Client: The target is a thiol reductase thioredoxin from Gammaproteobacteria: MTTGYPDFNPDYRDDAPTIVDVEAWAGYAILEFGASWCGHCLSAEPVIKNVLVDHPQLPHIRIADGRGKKLGRLFRVKLWPTLILLKDGQEIMRLVRPTRIAEVSDLLAVI

The starting design is this minibinder: SIVIPREALERMLELLRNGREKEAYKILGEVQKREVERRLRERGLKSIEELPDEEQEEIQRDDERFFMEFIKRHLQ

In silico complex, binder last:
């Protein structure tokens, strides 16, 4: 856990890390792209939180996405919310618009 | 363009009138989700990720436009 980011349950950040920062991270992390007004994101919050409470040391960074948002464009995020599992700064899996606890659990099963 | 079921619209408006915006936004998201599920069934697909990238992007933009128009028309 060398990201240096505040963990769990921040608002969607407008001050996203750069891709260079992300690529330098060590270990596992979850990026969540979305917006606070997105109904799908709001519906996914309890589902995601239910799983992540069992992973307190896993960094979870919520990043505001939209037009002109570099990190979301670099990860080619198309739908909200999108969760991206990183290992050593590299995407190894993603989950789009989760609705079930099992989907989020499966995303984290490789850790 | 997506059509909101009358019952869902009435619930959303009630929530908005009582300052419960996030709950109203969740209902809107469920309506949008059902429309996507309908499109997937019509094509024999199981996941939104199986749609072409451009179509996924258009769905996201449609959701954003619908949200903004709904908020403008029904708040204040």

Where do they meet?

Consultant: The binder's second and third helices, and the loop between them, lie against target W37, H40 and L42, the loop running through K78, L79 and W80, and the stretch around R97. All the structures and binding changes here are computed predictions, not measurements.

Client: Binder D53, in helix 3, forms salt bridges with target R76 and K78. Does D53Y weaken the interaction?

Consultant: Yes, the predicted interaction is far weaker, with no reliable binding arrangement. A neutral, bulky tyrosine probably cannot replace a carboxylate beside these positive charges.

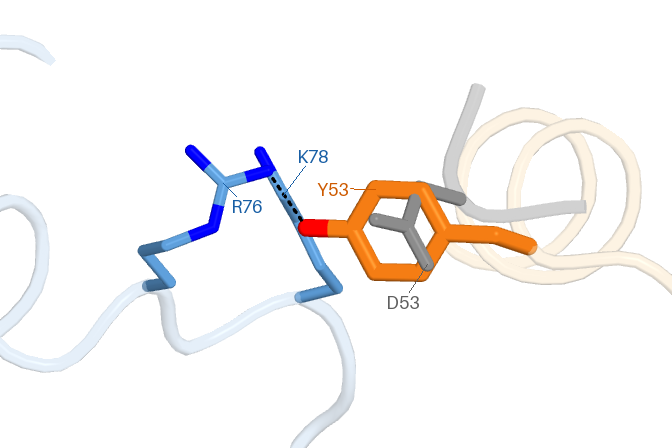
D53Y near target R76 and K78, with the old side chain gray, the new one orange and target residues blue. Dashes in these pictures mark polar contacts in a single prediction; some don't hold up in repeat predictions, and the text doesn't count them.

Client: Binder E57 rests against target K78. Does E57D outperform the best design so far?

Consultant: No, it is predicted to underperform. D57 forms a salt bridge with target K78, but binder D53 loses its own, and binder Q56 and I59 lose their packing. The new pairing seems to cost more than it brings.

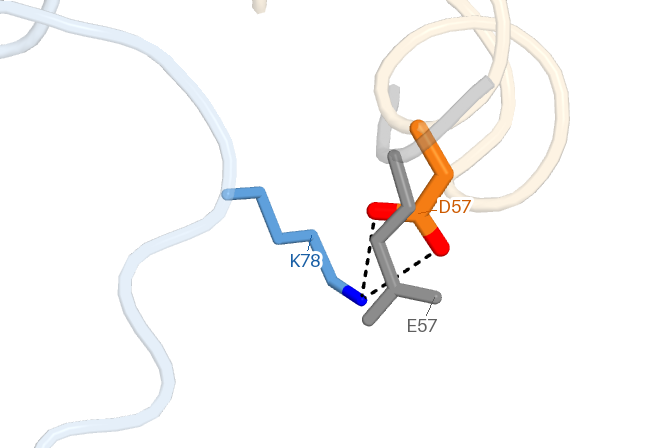
E57D beside target K78.

Client: Binder Q60 lies against target K78, L79 and W80, hydrogen bonding to the W80 backbone and to R97. Would Q60Y bind more strongly or more weakly?

Consultant: Much more weakly, by prediction, and the model cannot place it with confidence. Tyrosine likely cannot reproduce the amide's bonds in that space.

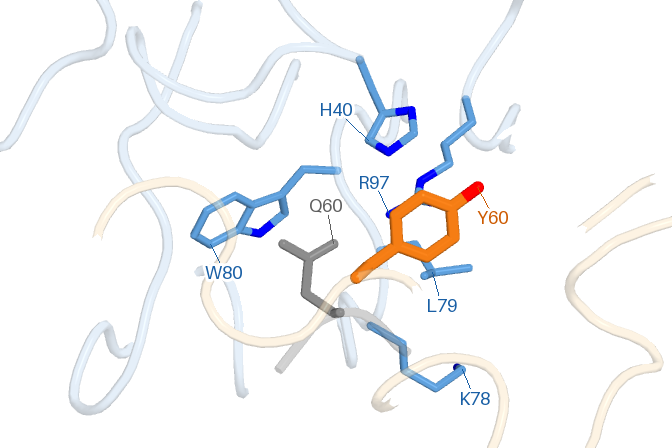
Q60Y laid onto the earlier pose, with target H40, K78, L79, W80 and R97.

Client: Binder D63 hydrogen bonds to target H40 and pairs with R97. Does D63Y loosen the complex?

Consultant: Yes, predicted binding drops sharply, and no dependable pose emerges. This spot between polar target residues presumably favors a small acid over a large ring.

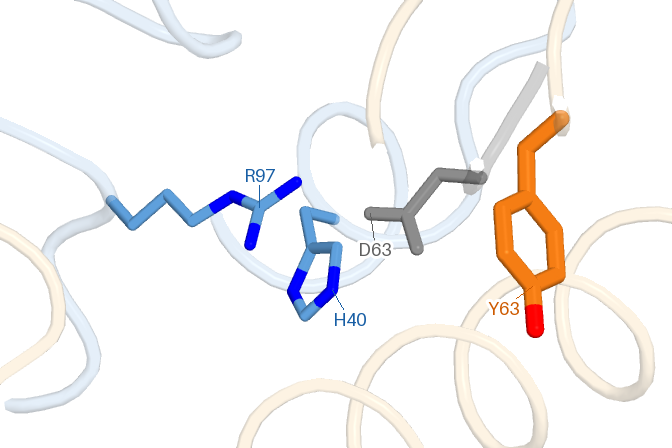
D63Y with target H40 and R97.

Client: Back at binder Q60, on the target's K78 to W80 loop, is Q60I an improvement?

Consultant: No, it is expected to do far worse, again with an uncertain placement. Isoleucine is smaller than tyrosine, so the missing amide may matter more than bulk.

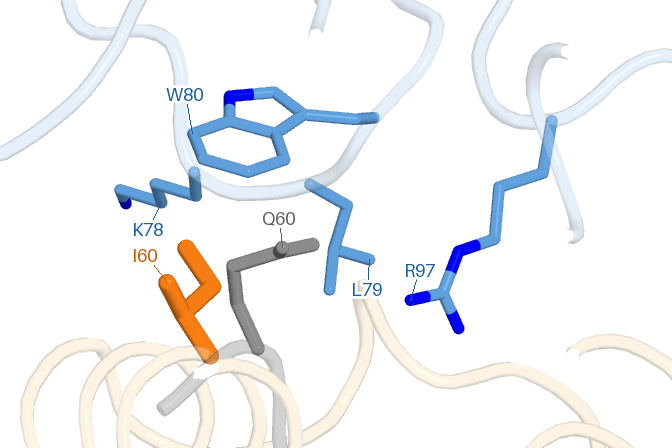
Q60I with target K78, L79, W80 and R97.

Client: Binder I59 touches target L79. Would you call I59A stronger or weaker?

Consultant: Neither; predicted binding is comparable. Alanine makes no lasting target contact, while binder E30 gains a hydrogen bond to target S43. The isoleucine's packing looks dispensable, but the starting design remains the best so far.

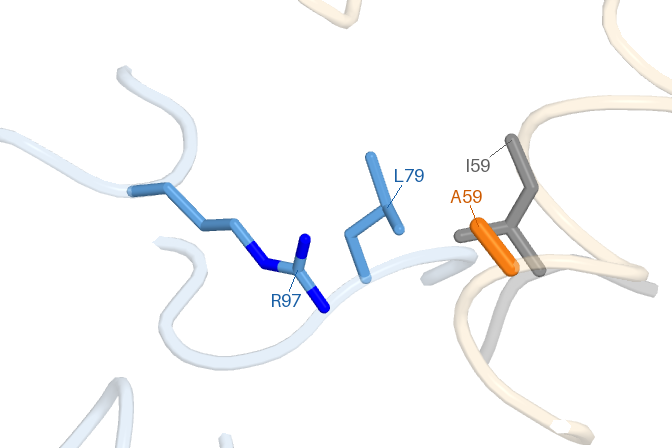
I59A near target L79 and R97.

Client: Does E57P, at the binder residue leaning on target K78, weaken the interaction?

Consultant: Yes, severely in the prediction, leaving no trustworthy pose. Proline lacks the backbone hydrogen a helix needs and probably distorts helix 3 where it meets the target loop.

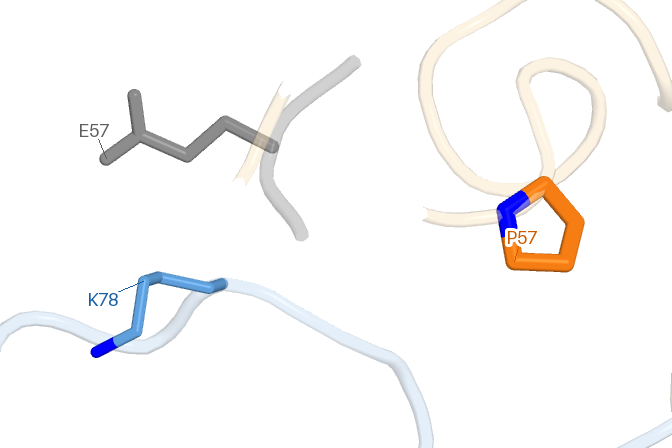
E57P laid onto the earlier pose, beside target K78.

Client: In helix 2, binder Y25 sits against target W37 and L42. Does Y25W beat the best design so far?

Consultant: Yes, it is predicted to bind better, and it carries forward. W25 packs against target W37 and the pose shifts. Binder K22 gains a salt bridge with target E45, while binder E49, Q56 and I59 lose packing. The broader ring may suit the target's tryptophan, though the shift makes the cause hard to isolate.

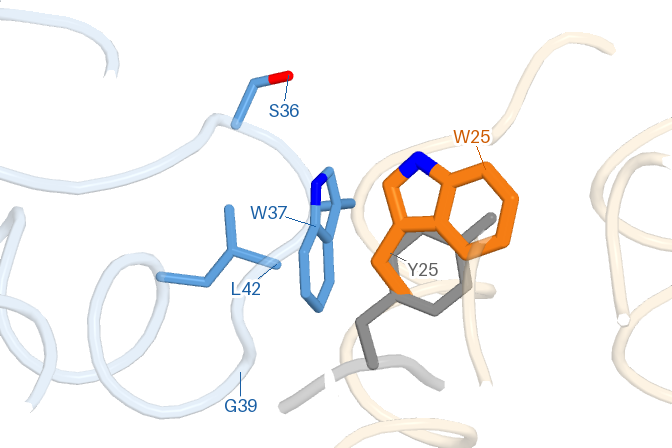
Y25W with target S36, W37, G39 and L42.

Client: Binder F67, in helix 3, also contacts target W37. Is F67M stronger or weaker?

Consultant: Far weaker, according to the model. Methionine still reaches target W37, but the binder repositions, and regained contacts such as binder D63 with target R97 do not compensate. A flexible chain may be a poor substitute for a flat ring here.

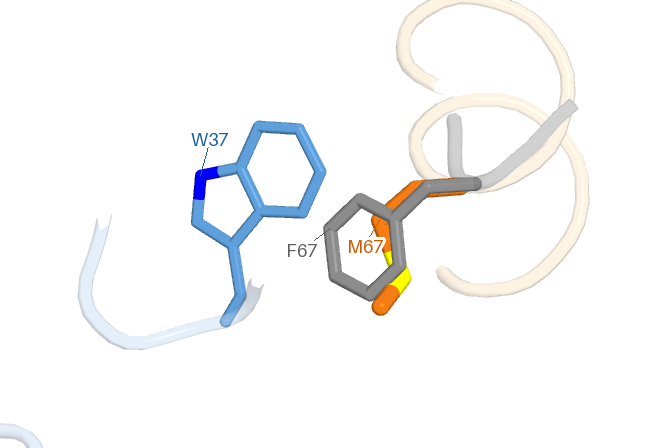
F67M beside target W37, with the old binder laid onto the new pose.

Client: Binder E49, in the loop, now has no stable contact with the target. Does E49D weaken binding?

Consultant: No, predicted binding is essentially unaffected. Aspartate makes no stable contact either, so shortening this acid probably changes little. The mutation is not kept.

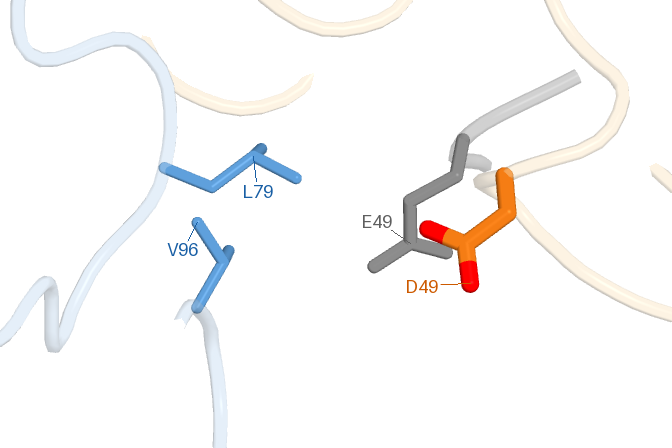
E49D near target L79 and V96.

Client: Binder K22 lies on target L42 and pairs with E45. Does K22E outperform the Y25W design?

Consultant: No, its predicted binding is weaker. E22 still touches target L42, but the salt bridge is gone and the pose moves. Despite some added packing elsewhere, placing an acid near target E45 is likely unfavorable.

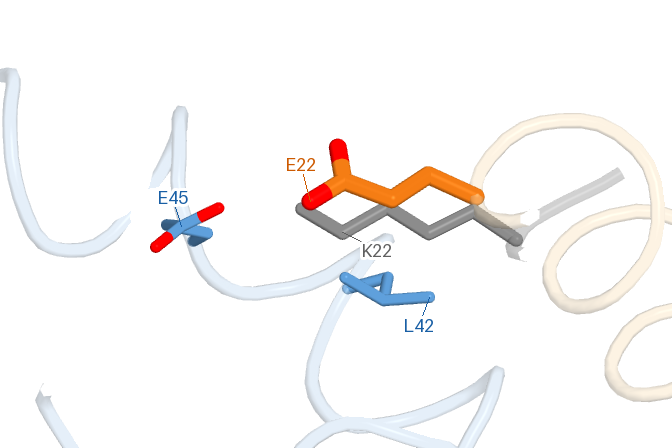
K22E with target L42 and E45.

Client: Binder Q60 still contacts target K78, L79 and W80 and bonds to the W80 backbone. Stronger or weaker with Q60M?

Consultant: Much weaker, as modelled. Methionine stays against target L79 and W80, but loses K78 and the backbone bond, and the pose shifts. Similar length without the amide appears insufficient.

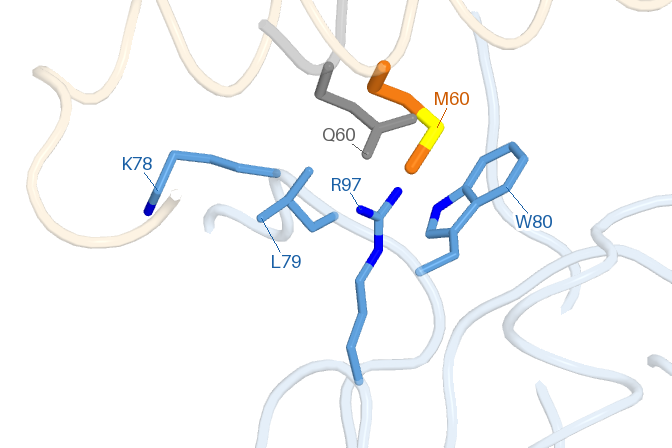
Q60M with target K78, L79, W80 and R97.

Client: Binder D63 only grazes target W37 in the best design so far. Does D63P weaken the interaction?

Consultant: Yes, the predicted loss is large, and the binder finds no convincing position. With so little direct contact to lose, disruption of helix 3 by proline is the likelier cause.

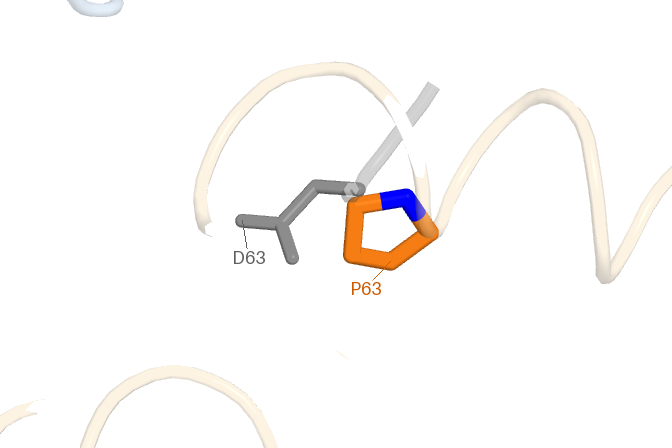
D63P laid onto the earlier pose, with no target residue close enough to be drawn.

Client: Binder K33, in helix 2, currently makes no consistent target contact. Is K33R an improvement?

Consultant: Yes, predicted binding improves, and it joins Y25W in the best design so far. R33 only brushes target H40 and T99. However, binder Q32 gains a hydrogen bond to target H40, and binder E49 and Q56 settle back onto target V96 and K78. The benefit may therefore be indirect.

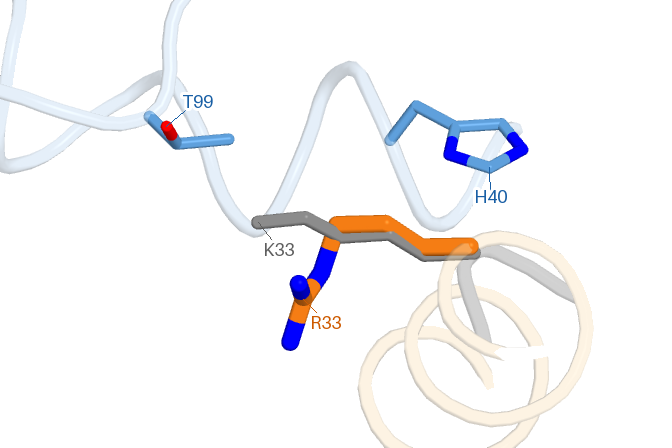
K33R near target H40 and T99, with the old binder laid onto the new pose.

Client: Here binder Q60 sits on the same target loop, bonding to both the W80 backbone and R97. Is Q60Y stronger or weaker on this background?

Consultant: Far weaker again in the prediction, with no credible pose. The changes in helix 2 apparently do not make up for losing the glutamine.

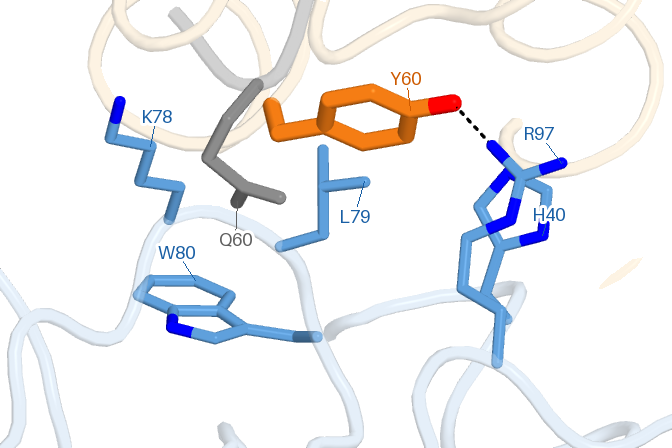
Q60Y with target H40, K78, L79, W80 and R97.

Client: Binder I59 now lightly touches target L79 and R97. Does I59T weaken the interaction?

Consultant: Yes, the modelled interaction weakens. Threonine holds no target contact, and binder Q32, D53 and Q56 lose interactions with target H40 and K78. Since alanine was tolerated earlier, lost bulk is an unlikely explanation; threonine's polarity or poorer fit in a helix may be responsible.

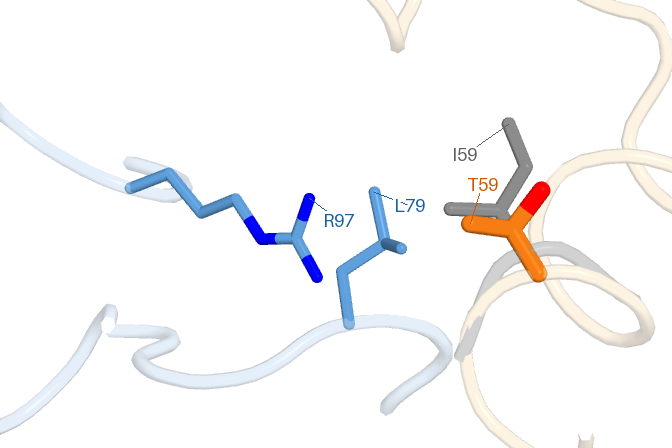
I59T near target L79 and R97.

Client: Binder F67 still rests on target W37. Does F67H outperform the best design so far?

Consultant: Yes, it is predicted to bind better and is kept. Histidine packs against the same tryptophan. It preserves the flat ring that methionine lacked, but the contacts do not explain its edge over phenylalanine.

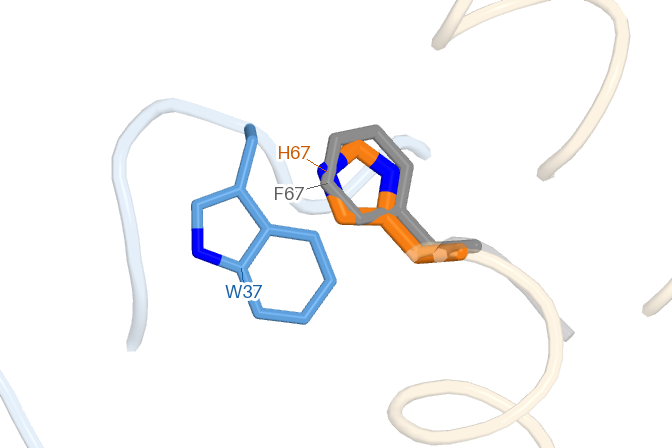
F67H beside target W37.

Client: Which design comes out best overall?

Consultant: The one carrying Y25W, K33R and F67H, with a confidently modelled interface and far better predicted binding than the start: SIVIPREALERMLELLRNGREKEAWKILGEVQRREVERRLRERGLKSIEELPDEEQEEIQRDDERFHMEFIKRHLQ

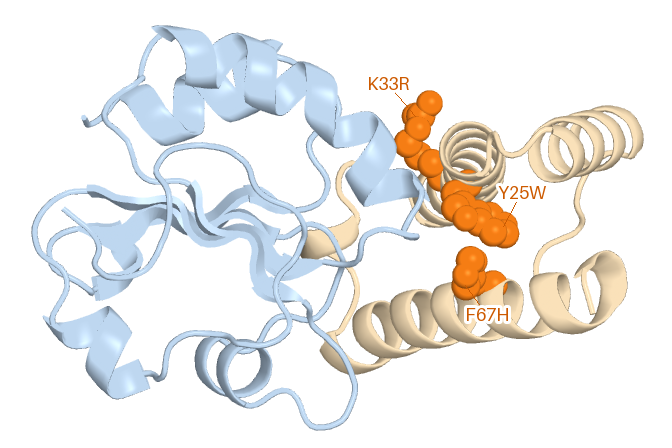
The final complex, with the target pale blue, the binder pale orange and side chains that differ from the start as orange spheres.

Client: What does this target want from a binder?

Consultant: The predictions favor glutamine at binder position 60, bonding to the target's W80 backbone and R97; tyrosine, isoleucine and methionine all fare far worse. They favor acids nearby: binder D53 for target K78, D63 for target H40 and R97, and glutamate over aspartate at binder 57.

Around target W37 they prefer rings, with tryptophan at binder 25 and histidine at 67. Lysine beats glutamate at binder 22, near target L42 and E45, and arginine beats lysine at binder 33. Binder 49 tolerates either acid, and 59 accepts alanine but does worse with threonine. They argue against proline in helix 3, tyrosine in place of its aspartates at 53 and 63, and methionine at 67.